The target is phosphopantetheine adenylyltransferase from Cutibacterium acnes: MKAVFSGSFDPITLGHVDIVTRAAELIDEVVVGVAVNSAKNGIFSMDERVAFVKDAVADIPGVEVALVDGLLVDFCTEMGADAIIRGLRFGGDFDYELQMAHLNKAMSGIETILLPAGREFGTISSSMIRSAACNGGNVSEFVPGMVNTALHERFPH

The starting binder is a nanobody, numbered sequentially along its chain: QVQLQESGGGLVQAGGSLRLSCAASGRTDGIIAMGWFRQAPGKEREFVAAISLGSGNTYDADSVKGRFAISRDNAKNTVYLQMNSLKPEDTAVYYCAALGPDDGDWEYDTSAYWGQGTQVTVSS

The predicted pose of the binder on its target:
Amino acid sequence: MKAVFSGSFDPITLGHVDIVTRAAELIDEVVVGVAVNSAKNGIFSMDERVAFVKDAVADIPGVEVALVDGLLVDFCTEMGADAIIRGLRFGGDFDYELQMAHLNKAMSGIETILLPAGREFGTISSSMIRSAACNGGNVSEFVPGMVNTALHERFPH
Amino acid sequence: QVQLQESGGGLVQAGGSLRLSCAASGRTDGIIAMGWFRQAPGKEREFVAAISLGSGNTYDADSVKGRFAISRDNAKNTVYLQMNSLKPEDTAVYYCAALGPDDGDWEYDTSAYWGQGTQVTVSS
């Protein structure tokens, strides 16, 4: 079985790493798909985001990293993926995720696997990380080390 | 930022045809797919058809497969839904949608844009 976990990862957080790690324990092949387009109010280039993701998942067996340009179900078909992985956090938009899962199934027949975030990561988002770092907050407990260094370089205090 | 304008709805007898149009305007550079959804009274909104702007691949809901066809005109930034062999159960408000990339940072605040809808009524 092969599955895709996609996102902008601007930046990748330890919440994302948690989902990929747990998915890789259940699924033989996991592709982490880095979207070509950055997040709304994003701060890192595509090359930076890819480097962060590769570093963050380097030690996880059965994980590869690739670019996603365009519609996710097109990418899944090209990669021969059987499923999409999505993370769910507390306060997240479960109704949106359910609607997207139904849409992707209707379009392509590809199923979606929803993994709840670990309790310690339930409130972490890339948007929160960007905002906190921009305002001088310490985010080192929530992001990989390479990401933490890059955030300090981007927002010196 | 993106405005979607549907047209082509109306009243048609069962077995008939209609062609819906949706023109996109404004900041369209982030859109990766366009499509159609419908909502009948008292029911949830359901997927009808979509086209990937990158690959050109088309996707159809099972309920309309073989009867409806989505297409696009890149020169006019417009998508079309050709609806043939219409049935009374196709009666609904049809909404155009434009989809942006899913950014995966768990904040899904508005990667989709919606039109106002156009009524399609199929009489038996």

All structures and effects described here are computed predictions, and none has been confirmed by experiment.

Trial 1 pairs Ala33Gly in CDR1 with Asp102Tyr in CDR3. Ala33 rests against target Leu71, and Asp102 forms a salt bridge with target Arg86. Predicted binding is essentially unchanged, so the starting design remains the parent sequence. In a shifted pose, Gly33 only grazes Leu71, while Tyr102 packs against target Leu72, perhaps offsetting the lost salt bridge.

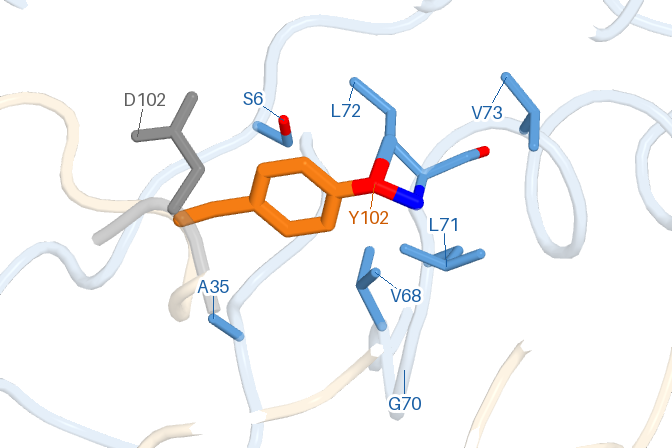
Asp102Tyr near target Leu71 and Leu72, with the old side chain gray, the new one orange and target residues blue. Dashes in these pictures mark polar contacts in a single prediction; the text goes by what most predictions agree on, which may be fewer bonds.

Trial 2 makes Ser52Asp in CDR2 and Glu107Asp in CDR3. Ser52 touches target Leu71 and hydrogen-bonds to target Asp74. Glu107 pairs with target Arg89 and hydrogen-bonds to target Ser125 and Ser127. The variant is far less likely to bind, by the model, which cannot place it reliably. Repulsion between Asp52 and Asp74 is a plausible cause.

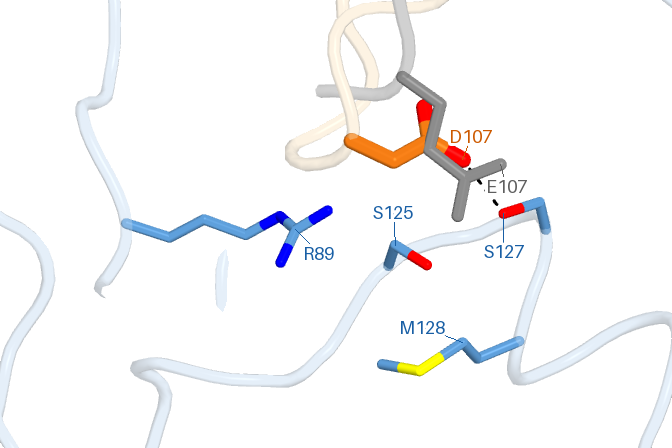
Glu107Asp with target Arg89, Ser125 and Ser127.

Trial 3 combines Ser55Glu in CDR2 with Leu99Arg in CDR3. Ser55 also hydrogen-bonds to target Asp74, and Leu99 brushes target Leu103. Predicted binding is much weaker, and no dependable pose emerges. Either mutation could be responsible, since one brings an acid toward Asp74 and the other puts a charge by a hydrophobic patch.

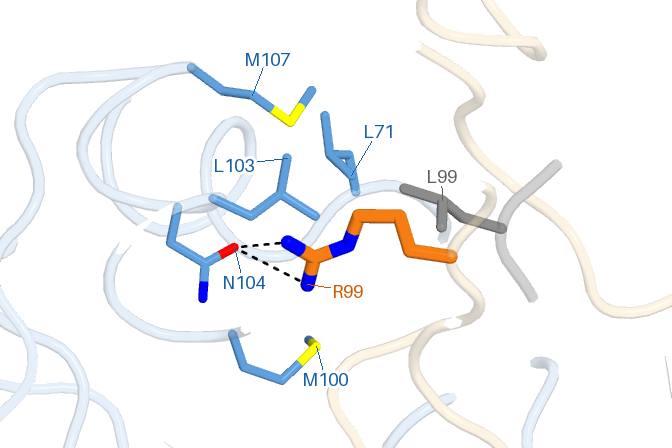
Leu99Arg with target Leu71, Met100, Leu103 and Met107.

Trial 4 tests Ile32Tyr in CDR1 with Ser52Gly. Ile32 lies against target Gly70 and Leu71, and Ser52 contacts Leu71 and Asp74. This is a poorer predicted binder, again with an uncertain pose. The tyrosine may be too bulky, and glycine lacks the hydroxyl that could bond to Asp74.

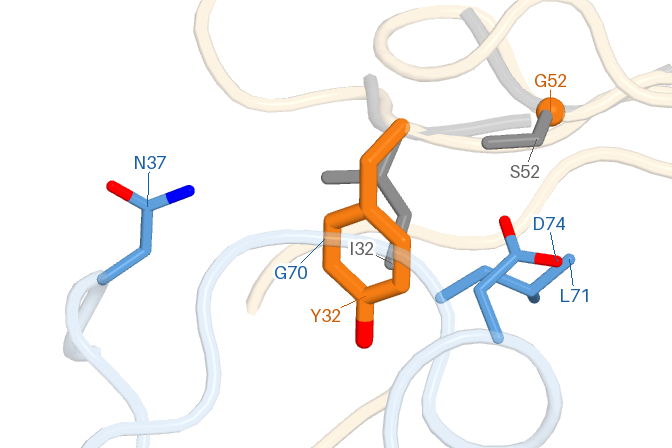
Ile32Tyr and Ser52Gly with target Gly70, Leu71 and Asp74.

In trial 5, Ser52Asn and Ser55Thr replace both serines that bond to target Asp74. The modelled interface deteriorates sharply, leaving no trustworthy pose. Both new residues can still donate hydrogen bonds, so size or geometry may be the problem.

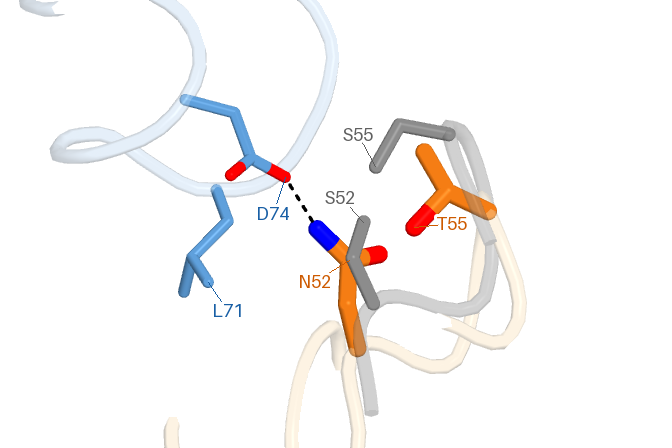
Ser52Asn and Ser55Thr with target Leu71 and Asp74.

Trial 6 joins Ile32Leu, at the contact with target Gly70 and Leu71, to Glu107Asp, at the contact with target Arg89, Ser125 and Ser127. The modelled interface improves, and this variant becomes the parent sequence. The pose shifts, with Leu32 staying on Gly70. Asp107 packs along target Ser125 to Ser127, bonds to the Ser126 backbone and forms a salt bridge with target Arg130, while binder Asp109 gains hydrogen bonds to target Ser8. The shorter acid may suit this serine-rich site, though neither mutation is tested alone. The result also points to Ser52Asp as the likelier problem in trial 2.

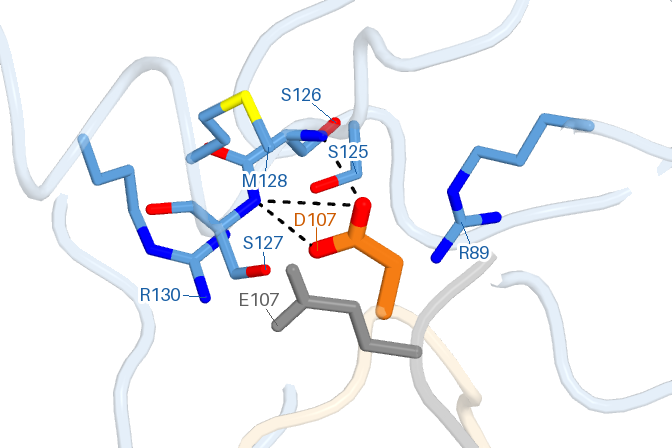
Glu107Asp with target Arg89, Ser125 to Ser127 and Arg130.

Trial 7 makes Tyr108Asp and Thr110Val in CDR3. Tyr108 packs against target Asp93 and Tyr96 and bonds to the Asp93 backbone, while the backbone of Thr110 bonds to Tyr96. Predicted binding is weaker. Val110 keeps the backbone bond and Asp108 finds a salt bridge with target Lys40, but the pose moves and binder Asp109 loses Ser8. The new acid may draw the loop away from a better arrangement.

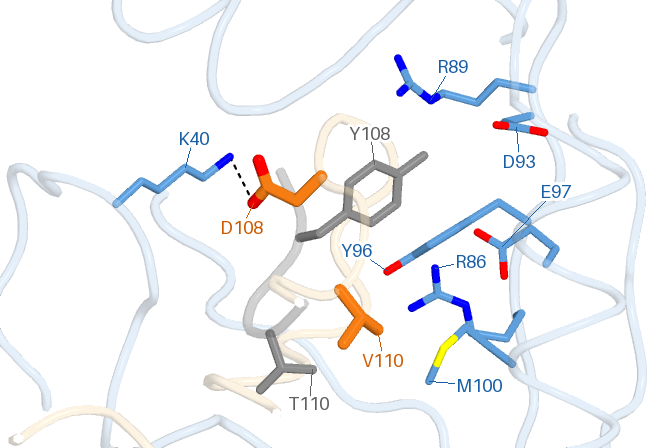
Tyr108Asp and Thr110Val with target Lys40, Asp93 and Tyr96.

Trial 8 brings Trp106Arg and Ala112Leu, both in CDR3. Trp106 has no consistent contact in the parent sequence, and Ala112 touches target Gln99. The result is a better predicted binder, and both mutations are carried forward. Arg106 only just reaches target Asp93. Leu112 spans target Gln99 and Leu103, and binder Leu99 now packs against Leu103 too. Fuller hydrophobic coverage of this helix probably helps, although the arginine may also contribute.

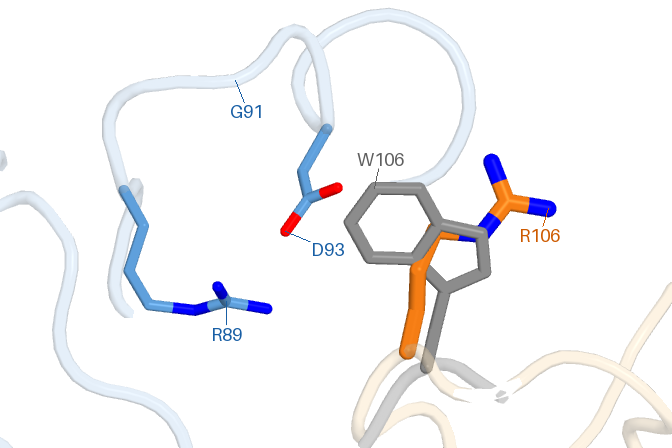
Trp106Arg with target Arg89, Gly91 and Asp93.

Trial 9 introduces Ser55Gly and Asp107Gly. Ser55 bonds to target Asp74, while Asp107 engages target Arg130 and the backbone of Ser126 and Ser127. By the model, the variant is less likely to bind. Neither glycine keeps a stable contact, so the loss of one or both polar anchors is the probable reason.

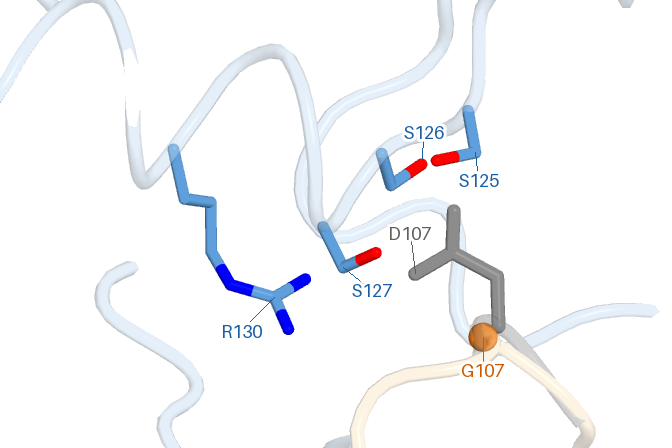
Asp107Gly with target Ser125 to Ser127 and Arg130.

Trial 10 tests Ala33Leu with Pro101Tyr in CDR3. Ala33 touches target Leu71, and Pro101 has no regular partner. The modelled interface holds about level, and the parent sequence stays. Leu33 reaches both Leu71 and target Met107, and Tyr101 meets target Asn37. These gains may be cancelled by losses elsewhere, including the salt bridge from binder Asp107 to Arg130.

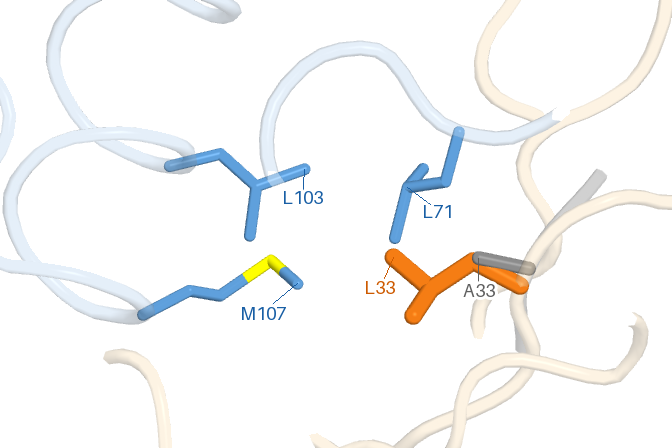
Ala33Leu with target Leu71, Leu103 and Met107.

Trial 11 couples Ala33Leu with Tyr108Ser, replacing the alanine on target Leu71 and the ring on target Asp93 and Tyr96. The variant is about as likely to bind, by the model, and is not kept. Leu33 again adds Met107, and Ser108 still touches Tyr96. The ring at 108 appears dispensable, at least alongside Leu33.

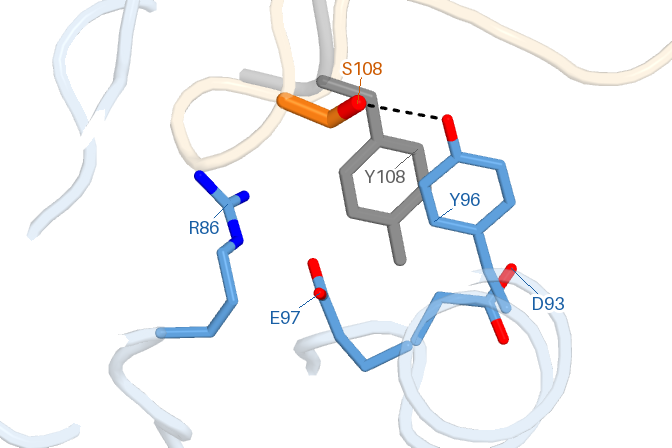
Tyr108Ser with target Arg86, Asp93, Tyr96 and Glu97.

Trial 12 makes Leu99Ile and Asp109Gln in CDR3. Leu99 packs against target Met100 and Leu103, and Asp109 lies on target Gly7 and bonds to Ser8. Predicted binding barely moves, and the parent sequence is retained. Ile99 contacts target Leu71 and Leu103, while Gln109 bonds to target Ser6 and touches Ala35. Both seem to trade comparable contacts, suggesting that 109 need not be charged.

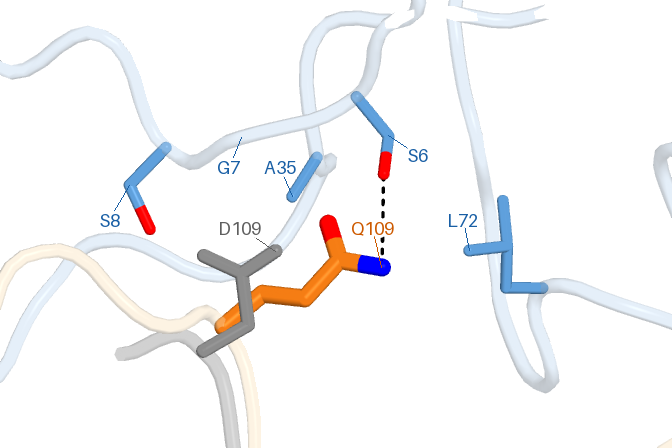
Asp109Gln with target Ser6, Gly7, Ser8 and Ala35.

Trial 13 combines Tyr108Ser with Asp109Gly. Tyr108 sits against target Asp93 and Tyr96, and Asp109 against target Gly7 and Ser8. Predicted binding is stronger, and the variant becomes the parent sequence. Both new residues make only faint contacts around target Gly7 and Ser8, but the pose changes. Binder framework residues Phe37 and Arg45 engage target Gln99, Ala33 moves from Leu71 to Met107, and binder Arg27 no longer sits close to the like-charged target Lys40. A slimmer, more flexible loop may let the framework settle against the helix. Glycine is not tested alone, so the gain belongs to the pair.

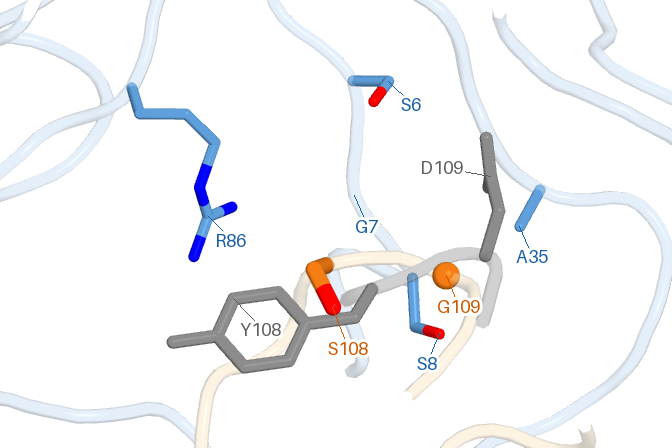
Tyr108Ser and Asp109Gly near target Gly7, Ser8 and Arg86, with the old binder laid onto the new pose.

Trial 14 tries Ser108Phe and Ser111Arg in CDR3. Ser108 lightly touches target Ser6 to Ser8 and Arg86, and Ser111 skims target Tyr96 and Met100. The modelled interface deteriorates. Phe108 packs against target Ser6, Gly7, Ala35 and Leu72, while Arg111 hardly meets Tyr96. The framework contacts with Gln99 disappear, which suggests that added bulk disturbs the seating of the nanobody.

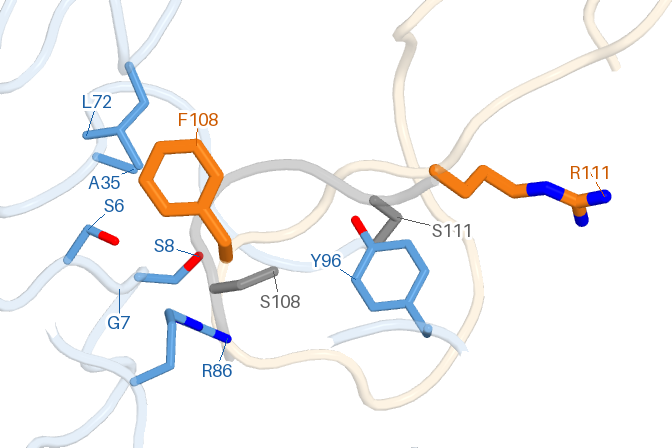
Ser108Phe and Ser111Arg with target Gly7, Ala35, Leu72 and Tyr96.

Trial 15 makes Arg106Tyr and Ser108Tyr. Arg106 now forms a salt bridge with target Asp93 and packs against target Tyr96, while Ser108 remains loosely near Ser8 and Arg86. This is a much poorer predicted binder. Tyr106 still contacts Asp93 and Tyr96, and Tyr108 bonds to target Arg86 and Glu97. However, the salt bridge is gone and the framework again loses Gln99, and these losses probably outweigh the new contacts.

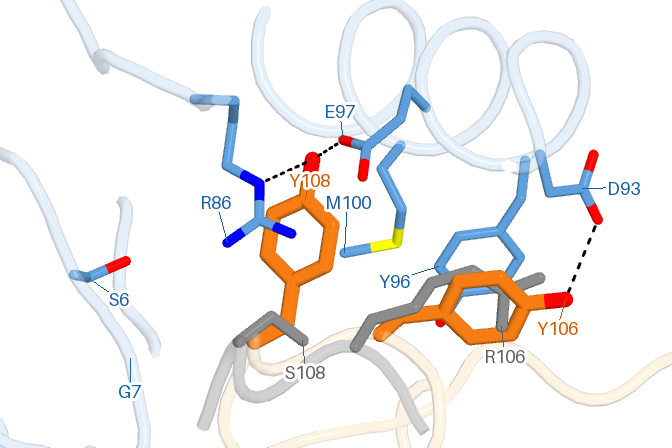
Arg106Tyr and Ser108Tyr with target Arg86, Asp93, Tyr96 and Glu97.

The best design comes from trial 13 and carries Ile32Leu, Trp106Arg, Glu107Asp, Tyr108Ser, Asp109Gly and Ala112Leu. It is a far better predicted binder than the start, with a confidently modelled interface: QVQLQESGGGLVQAGGSLRLSCAASGRTDGILAMGWFRQAPGKEREFVAAISLGSGNTYDADSVKGRFAISRDNAKNTVYLQMNSLKPEDTAVYYCAALGPDDGDRDSGTSLYWGQGTQVTVSS

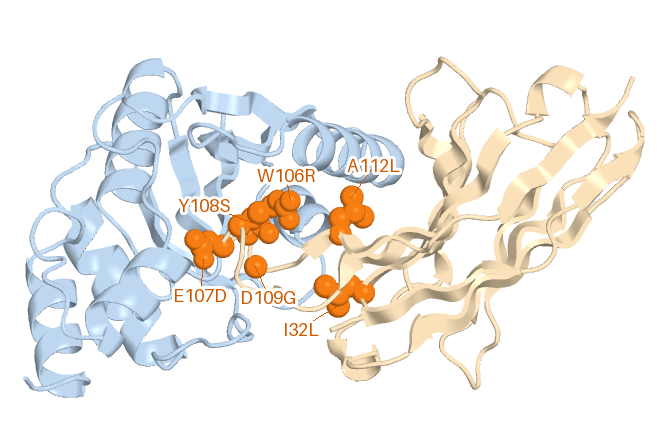
The final complex, with the target pale blue, the binder pale orange and side chains that differ from the start as orange spheres.

The predictions favor a binder that covers the target helix from Tyr96 to Met107 with hydrophobic side chains. Binder Leu99 and Leu112 do this together with Ala33, Phe37, Phe47 and Tyr59, while Leu32 covers target Gly70 and Leu71. Polar contacts in CDR3 complete the interface, with binder Arg106 facing target Asp93, Asp107 bonding to target Ser8 and Ser126, and Asp102 to target Ser8 and Lys40. Small residues at binder positions 108 and 109 are favored, apparently because they allow the framework to reach target Gln99.

The predictions argue against restoring a ring at 108 in this pose, or replacing binder Ser52 and Ser55, although their bonds to target Asp74 are absent from the final model. Acids near Asp74, a charge at binder position 99 and glycine at 107 also look unfavorable. Each of these warnings rests on paired mutations, so the individual causes remain inferences.